How does a small protein hold on to an oily patch ringed with charges of both signs? That is the problem posed by our target, a rubrerythrin diiron-binding domain-containing protein from Bacillota. The site is mostly helical, with leucines, a tyrosine and a loop phenylalanine set among acidic and basic side chains.

Here is the target: MSVKWNGTKLVKLIADNEIKVAELYRTMAKEVNKGIGVQFFENLAKDEERHNMIYAALLGKVPDVGDVELDEDDAKYLDLLIDNNFLNDSEAVIAKARALFDKSQVFDIAERVETDSVMFVTELARVYPDLAKGDLATILKEEKKHLRTILEKKTDRSIFRIGM

And here is our starting minibinder, 81 residues long: GEAEREDLRQQRIDILRFMMKTLVYMRPLLQDPDMAELYREILAYARELRADPGISVAAAAARVKAKKERYDRLMDEIEAR

The predicted pose of the binder on its target:
């Protein structure tokens, strides 16, 4: 059964999340408080700020991305994706990052954030393939690189690294 | 306390995220009728969990574990064909 669905709310969610992610990464830079880790998170924050500007420009040109026809279950999935956004309560996520006793656990939070970013942009590109070209394709590539880099940082302390 | 309740709320969000990730992995497999049925069941439960704050983390985790076990069995059956 097909229903009409409008992804403007998903674009706005992603754009709003980029600023929240940038704030989160600057908080993580302060919490890790060690040279390479500080610059690592500050550079991620700069990327997310740039992504926000790209989405803002997009929404300025296309304030309504238009209705699409979706299978009813697919529309339900996308509405749930938007509603369950991890950063809807970004203050709680930032507070968690500050409260971590083991500050290396900020990488677990970062992994969650980057996984969601990849998923949101992937779903946007699937539903609106014409929007997926150009800047959005670049952003998706960058978000996937962020996730890979976060996962690599987590495994730096793996059994292979320790030499066990 | 308030910290424990917030942690439980975050765990519920994580359980929902896990289910939704699973739904994405299932998407290319929906031509299989059993996989399509499981997809609808997981989606329906994820929506129920989101809508009903009375469902405990423990109840949600148990249901997700059962659905994951069914997913794994279906994958084994499909790979055996």
């Amino acid at each position: 059964m097909s229903v009409k669905w409008n992804g403007t709310k998903l674009v706005k969610l992603i754009a709003d999340n980029e600023i929240k992610v940038a704030e989160l990464y600057r908080t993580m830079a302060k919490e890790v408080n060690k040279g390479i880790g500080v610059q690592f998170f500050e550079n991620l924050a700069k990327d997310e700020e740039r992504h926000n500007m790209i989405y803002a420009a997009l929404l300025g040109k296309v304030p309504d991305v238009g209705d699409v026809e979706l299978d009813e279950d697919d529309a339900k999935y996308l509405d749930l994706l938007i509603d369950n956004n991890f950063l809807n309560d970004s203050e709680a996520v930032i507070a968690k990052a500050r409260a971590l006793f083991d500050k290396s656990q900020v990488f677990d939070i970062a992994e969650r954030v980057e996984t969601d970013s990849v998923m949101f942009v992937t779903e946007l590109a699937r539903v609106y393939p014409d929007l997926a070209k150009g800047d959005l394709a670049t952003i998706l590539k960058e978000e996937k690189k962020h996730l890979r880099t976060i996962l690599e940082k987590k495994t730096d302390r793996s059994i292979f690294r320790i030499g066990m | 306390g308030e910290a424990e309740r917030e942690d439980l709320r975050q765990q519920r969000i994580d359980i929902l995220r896990f289910m939704m990730k699973t739904l994405v992995y299932m998407r290319p497999l929906l031509q299989d009728p059993d996989m399509a049925e499981l997809y609808r069941e997981i989606l329906a439960y994820a929506r129920e969990l989101r809508a009903d704050p009375g469902i405990s983390v423990a109840a949600a985790a148990a249901r997700v574990k059962a659905k994951k076990e069914r997913y794994d069995r279906l994958m084994d059956e499909i790979e055996a064909r």

Every structure and outcome we discuss comes from prediction, and none from a measurement of affinity. At each step we make one mutation in the template, meaning the best design so far. The mutated residue is always the binder's.

We begin on the binder's first helix, with serine in place of Arg27. The arginine forms a salt bridge with the target's Glu123 and lies against its Arg126, despite their like charges.

The result is a large predicted loss. No convincing bound arrangement emerges. Serine is short and neutral, so it probably gives up the salt bridge and the packing together, which seems to outweigh any relief from repulsion.

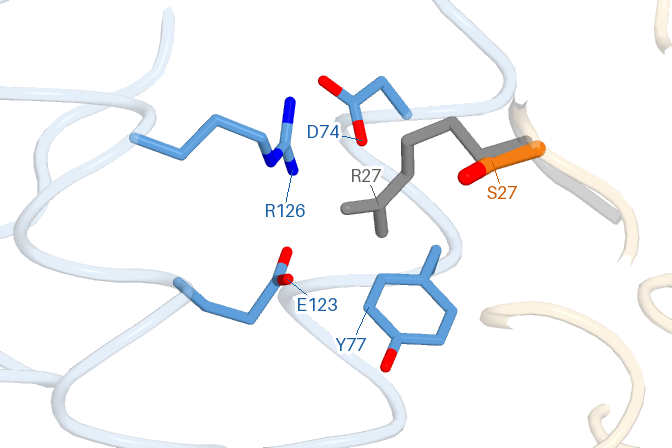
Serine (orange) in place of Arg27 (gray), with the variant laid onto the template's pose and target residues Asp74, Tyr77, Glu123 and Arg126 in blue. Here and below, any dashes link polar atoms that lie close in one sampled model; a bond that most other predictions lack is treated as absent in the text.

On the second helix, consider tyrosine in place of Arg50. This arginine rests on the target's Leu80 and Asp83, pairing its charge with the aspartate.

The variant scores far below the template, and it cannot be placed on the target with confidence. A ring could plausibly cover the leucine, but it offers Asp83 no positive charge and is less flexible than arginine.

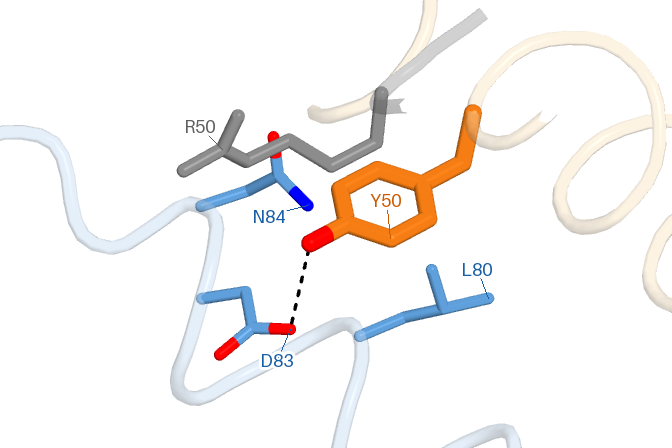
Tyrosine in place of Arg50, beside target residues Leu80, Asp83 and Asn84.

Back on the first helix, we put phenylalanine in place of Gln10, which only grazes the target's loop residue Phe86.

This is predicted to be helpful, and the variant becomes our template. The new ring settles against the target's Phe86, Ala92, Val93 and Lys96, and the binder's Ile13 now meets Phe86 too. The likely benefit is burial of a largely nonpolar surface that glutamine leaves uncovered.

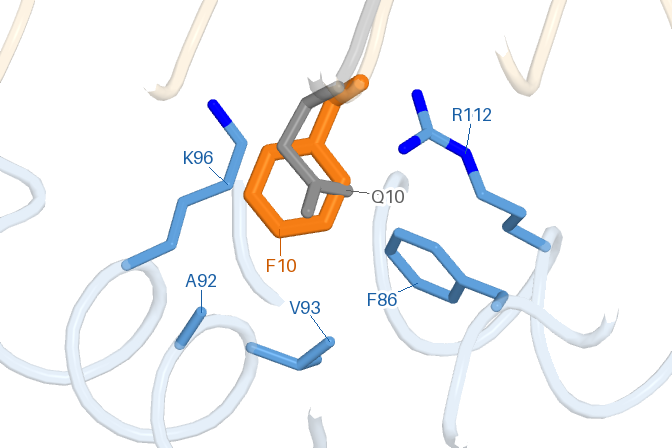
Phenylalanine in place of Gln10, with target residues Phe86, Ala92, Val93, Lys96 and Arg112.

Carrying Phe10 forward, we try glutamine in place of Arg40. This second-helix arginine touches the target's Asp73, its salt-bridge partner in the starting design.

The mutation is expected to hurt badly. The complex loses any well-defined geometry. Glutamine is polar but shorter and uncharged, so attraction to the aspartate may matter more than the modest contact suggests.

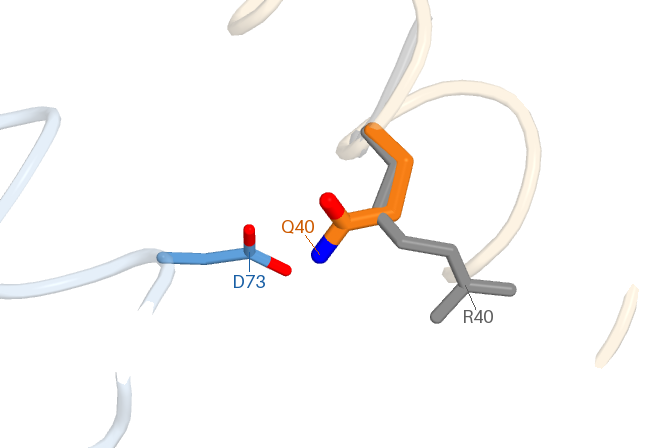
Glutamine in place of Arg40, overlaid on the template's pose near the target's Asp73.

Further along that helix comes valine in place of Ala46, whose methyl group just brushes the target's Leu80.

This design ranks far worse, with no dependable placement on the target. Perhaps there is too little room for a branched side chain, or perhaps the helix misses alanine, which favors that fold more than valine does. The contacts cannot settle it.

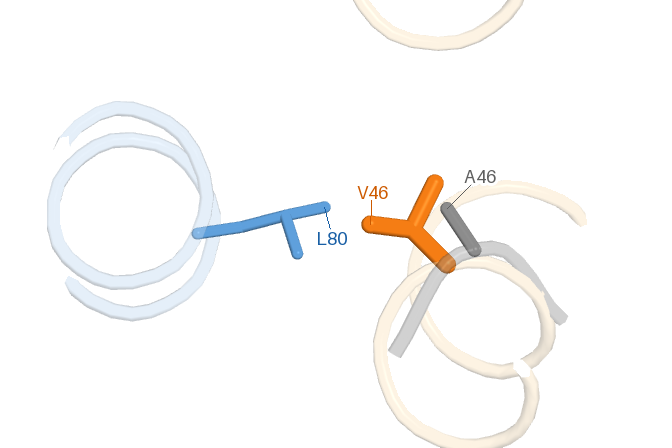
Valine in place of Ala46, overlaid on the template's pose beside the target's Leu80.

Now take phenylalanine in place of Arg17, on the first helix. The arginine makes a salt bridge to the target's Asp116 while pressing against its positively charged Arg112.

The swap is predicted to be harmless, without improving on the template, so Arg17 stays. The ring lies across the target's Arg112, Thr115, Asp116 and Met119. Broader packing and less repulsion may roughly repay the lost salt bridge.

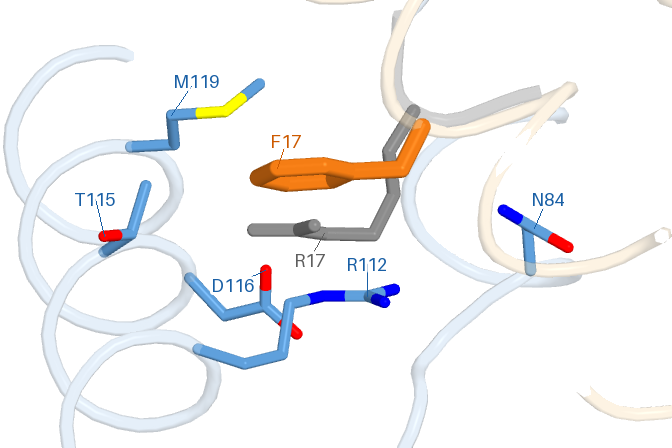
Phenylalanine in place of Arg17, with target residues Asn84, Arg112, Thr115, Asp116 and Met119.

Our next step puts alanine in place of Leu23, a first-helix residue that leans on the target's Tyr77.

A large predicted loss follows, and the binder's position becomes uncertain. Alanine suits a helix well, so the likelier trouble is at the interface, where a methyl group would leave bare the part of the tyrosine that leucine covers.

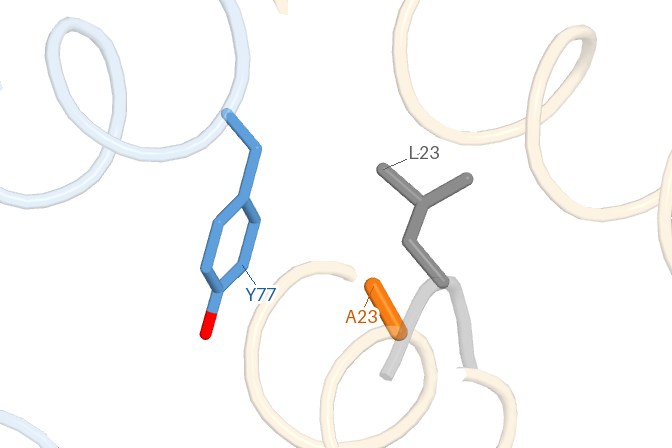
Alanine in place of Leu23, next to the target's Tyr77.

One residue along, we try threonine in place of Val24, which also touches the target's Tyr77.

The variant scores about level with the template, and we keep valine. Threonine preserves the tyrosine contact, while the binder's Arg17 adds packing against the target's Asp116 and a hydrogen bond to the backbone of its Arg112. Threonine has nearly valine's shape, which apparently counts for more here than the added hydroxyl.

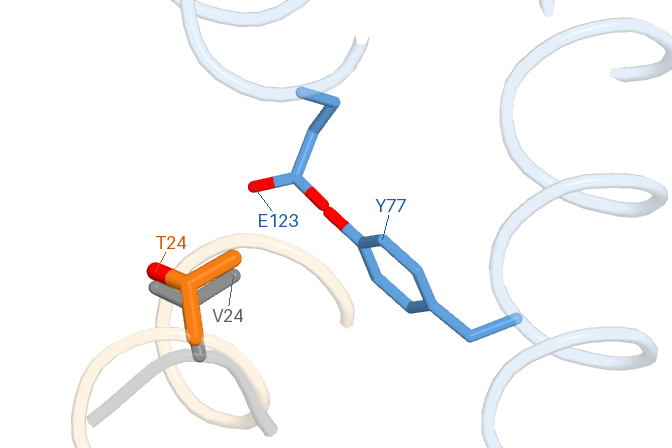
Threonine in place of Val24, with target residues Tyr77 and Glu123.

What about arginine in place of Leu43? From the second helix, this leucine nestles against the target's Asp73, Lys76 and Tyr77.

The mutation is predicted to be very harmful. The binder adopts a different pose, in which Arg43 has no consistent partner. Although Asp73 could attract it, a long, charged side chain probably fits poorly where leucine sits between a lysine and an aromatic ring.

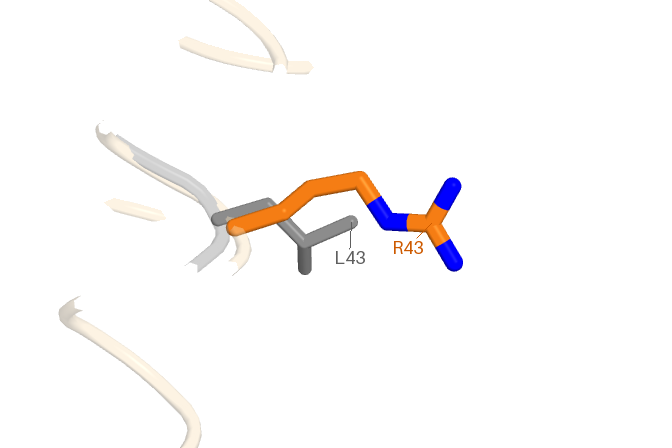
Arginine in place of Leu43, with the template binder laid onto the new pose and no target residue near enough to draw.

A helical turn away, we put glutamine in place of Arg47, which lies against the target's Lys76.

The ranking hardly moves, and the template stands. Glutamine touches the target's Lys76 and Leu80, and the binder's Lys21 picks up the target's Met119. This position seems to need no positive charge, since a neutral side chain can supply the packing.

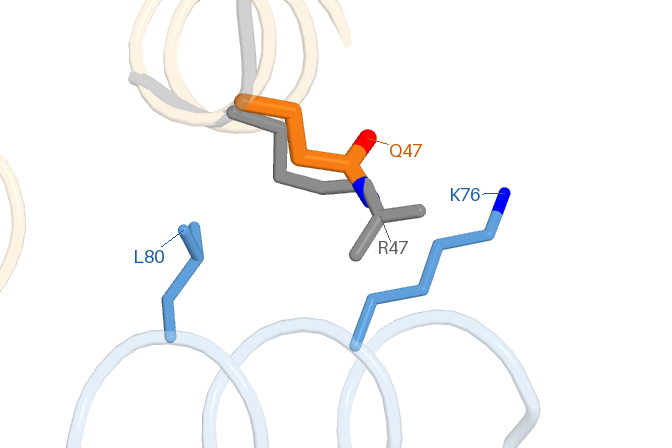
Glutamine in place of Arg47, beside target residues Lys76 and Leu80.

We return to the first helix for tryptophan in place of Leu23, the leucine resting on the target's Tyr77.

This variant falls far below the template, and no reliable docking is found. The bulky double ring may simply not fit. With alanine also faring badly, the position appears to need something close to leucine's size and shape.

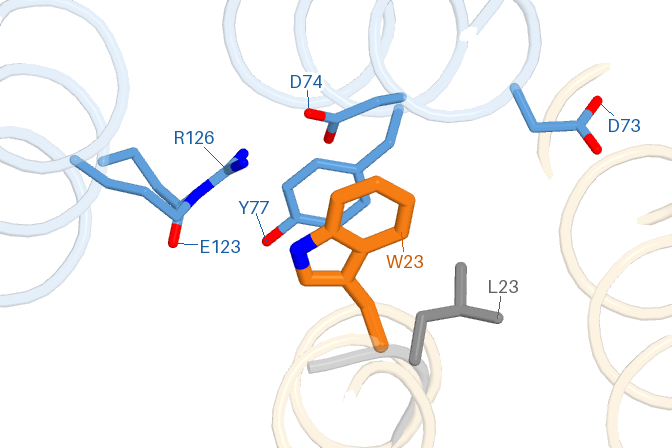
Tryptophan in place of Leu23, overlaid on the template's pose with target residues Asp73, Asp74, Tyr77, Glu123 and Arg126.

Next is tyrosine in place of Phe10, adding a hydroxyl to the ring that contacts the target's Phe86, Ala92, Val93 and Lys96.

The prediction is essentially unchanged, so Phe10 remains. On the target, tyrosine keeps Phe86 and Lys96 but trades Ala92 and Val93 for Arg112. Among other shifts, the binder's Ile13 loses a backbone hydrogen bond to the target's Asn84, while the binder's Arg17 gains one to the backbone of Arg112. These exchanges seem to balance, suggesting that either ring can serve.

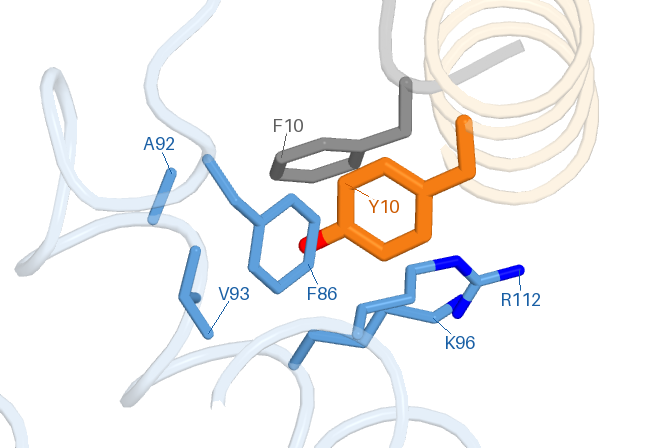
Tyrosine in place of Phe10, with target residues Phe86, Ala92, Val93, Lys96 and Arg112.

In the middle of the first helix, consider valine in place of Leu16, which sits against the target's Asn84.

Here we get a large predicted gain, and Val16 joins Phe10 in the template. Valine touches the target's Leu80 as well as Asn84. The binder's Asp14 also gains packing against the target's Arg112, and the binder's Arg17 against the target's Thr115 and Met119. A shorter side chain may let the helix settle closer, so that its neighbors fit better too.

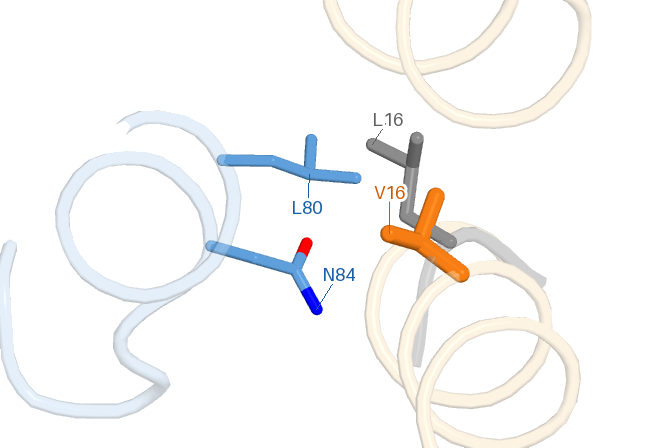
Valine in place of Leu16, beside target residues Leu80 and Asn84.

On this template we try glutamate in place of Leu43, which still contacts the target's Asp73, Lys76 and Tyr77.

The design ranks far worse. The pose changes again, and Glu43 makes no lasting contact with the target. Repulsion from Asp73 could contribute, but since both signs of charge fare badly, lost nonpolar packing is the simpler reading.

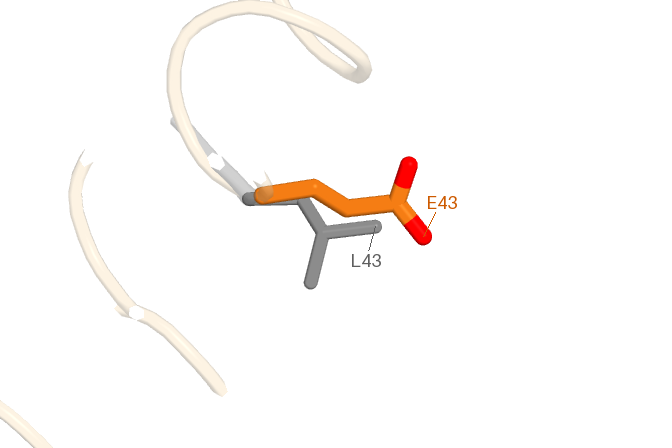
Glutamate in place of Leu43, with the template binder laid onto the new pose and no target residue within drawing range.

At the same position, facing the same target residues, we put phenylalanine in place of Leu43.

It is expected to hurt a great deal. The ring keeps leucine's partners and adds the target's Leu80, but contacts vanish elsewhere: the binder's Ile13, Arg17 and Arg47 stop packing against the target's Asn84, Met119 and Lys76, respectively. The larger group may prop the surfaces apart, so being nonpolar is apparently not enough without the fit.

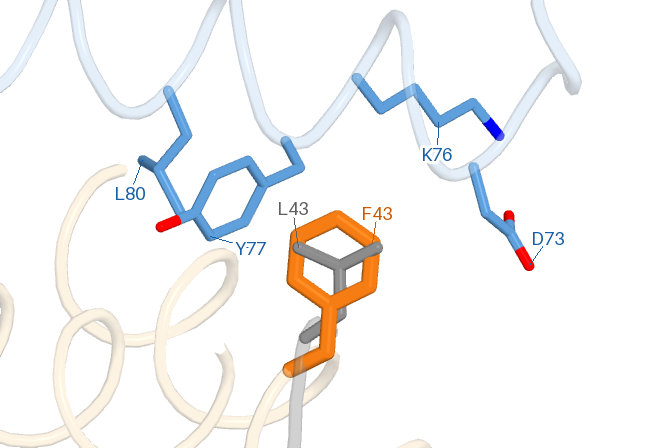
Phenylalanine in place of Leu43, among target residues Asp73, Lys76, Tyr77 and Leu80.

Now we take glycine in place of Val24, one of the first-helix residues touching the target's Tyr77.

This is a predicted loss. Glycine has no stable contact with the target, and although the binder's Arg17 gains some packing, its Ile13 and Asp14 lose theirs. Given that threonine is tolerated, the position probably needs some bulk against the tyrosine; glycine may also loosen the helix.

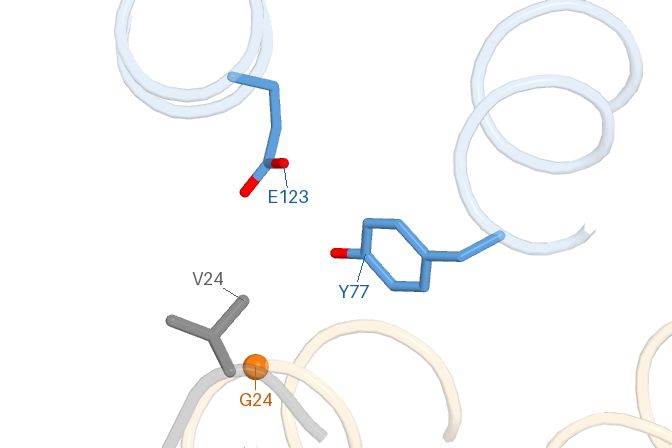
Glycine in place of Val24, with target residues Tyr77 and Glu123.

On the same helix, we try threonine in place of Ile13. The isoleucine touches the target's Asn84 and Phe86, and its backbone forms a hydrogen bond with Asn84.

The mutation is predicted to be neutral and is not kept. Threonine retains the hydrogen bond and the Phe86 contact, though packing against Asn84 goes, and the binder's Phe10 loses the target's Ala92. A smaller branched residue seems to preserve enough of the fit.

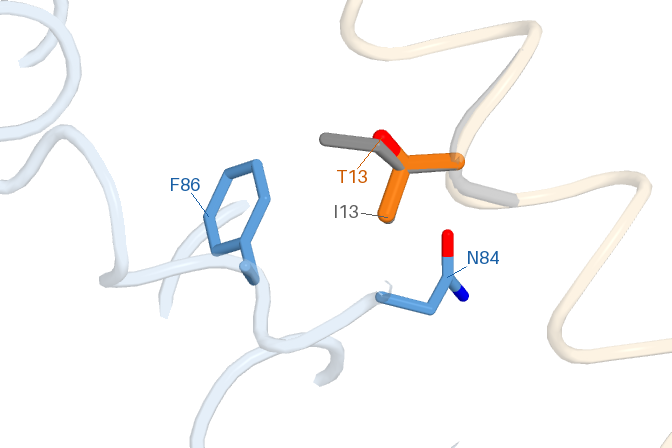
Threonine in place of Ile13, beside target residues Asn84 and Phe86.

The best design overall therefore carries phenylalanine in place of Gln10 and valine in place of Leu16. It ranks far better than the start, and its interface is predicted with confidence.

Here is its sequence: GEAEREDLRFQRIDIVRFMMKTLVYMRPLLQDPDMAELYREILAYARELRADPGISVAAAAARVKAKKERYDRLMDEIEAR

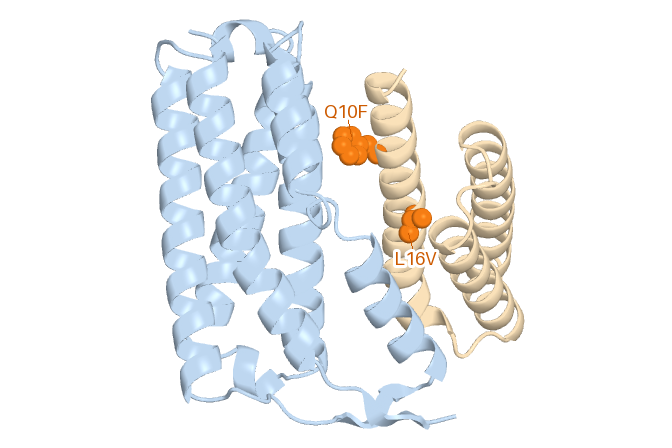
The whole final complex, with the target in pale blue, the binder in pale orange, and the binder's Phe10 and Val16 as orange spheres.

So what does this target want? The predictions favor a closely fitted nonpolar center, with the binder's Met20, Leu23, Val24 and Leu43 gathered around the target's Tyr77. Leucine is the best residue tried at 23 and 43, position 24 accepts valine or threonine, and Met20 remains untested. They also favor compact valine at binder position 16, against the target's Leu80 and Asn84, and an aromatic ring at 10, over the target's Phe86.

Around that center, they favor arginines at binder positions 27 and 50, near the target's Glu123 and Asp83, and at 40, although its contact with the target's Asp73 is not evident in the final model. Binder positions 13, 17 and 47 each tolerate the one alternative tried. The changes to avoid, on these predictions, are neutral replacements for the arginines at 27, 40 and 50, a charge or a bulky ring at 43, a much smaller or larger residue at 23, glycine at 24, and valine in place of the small Ala46.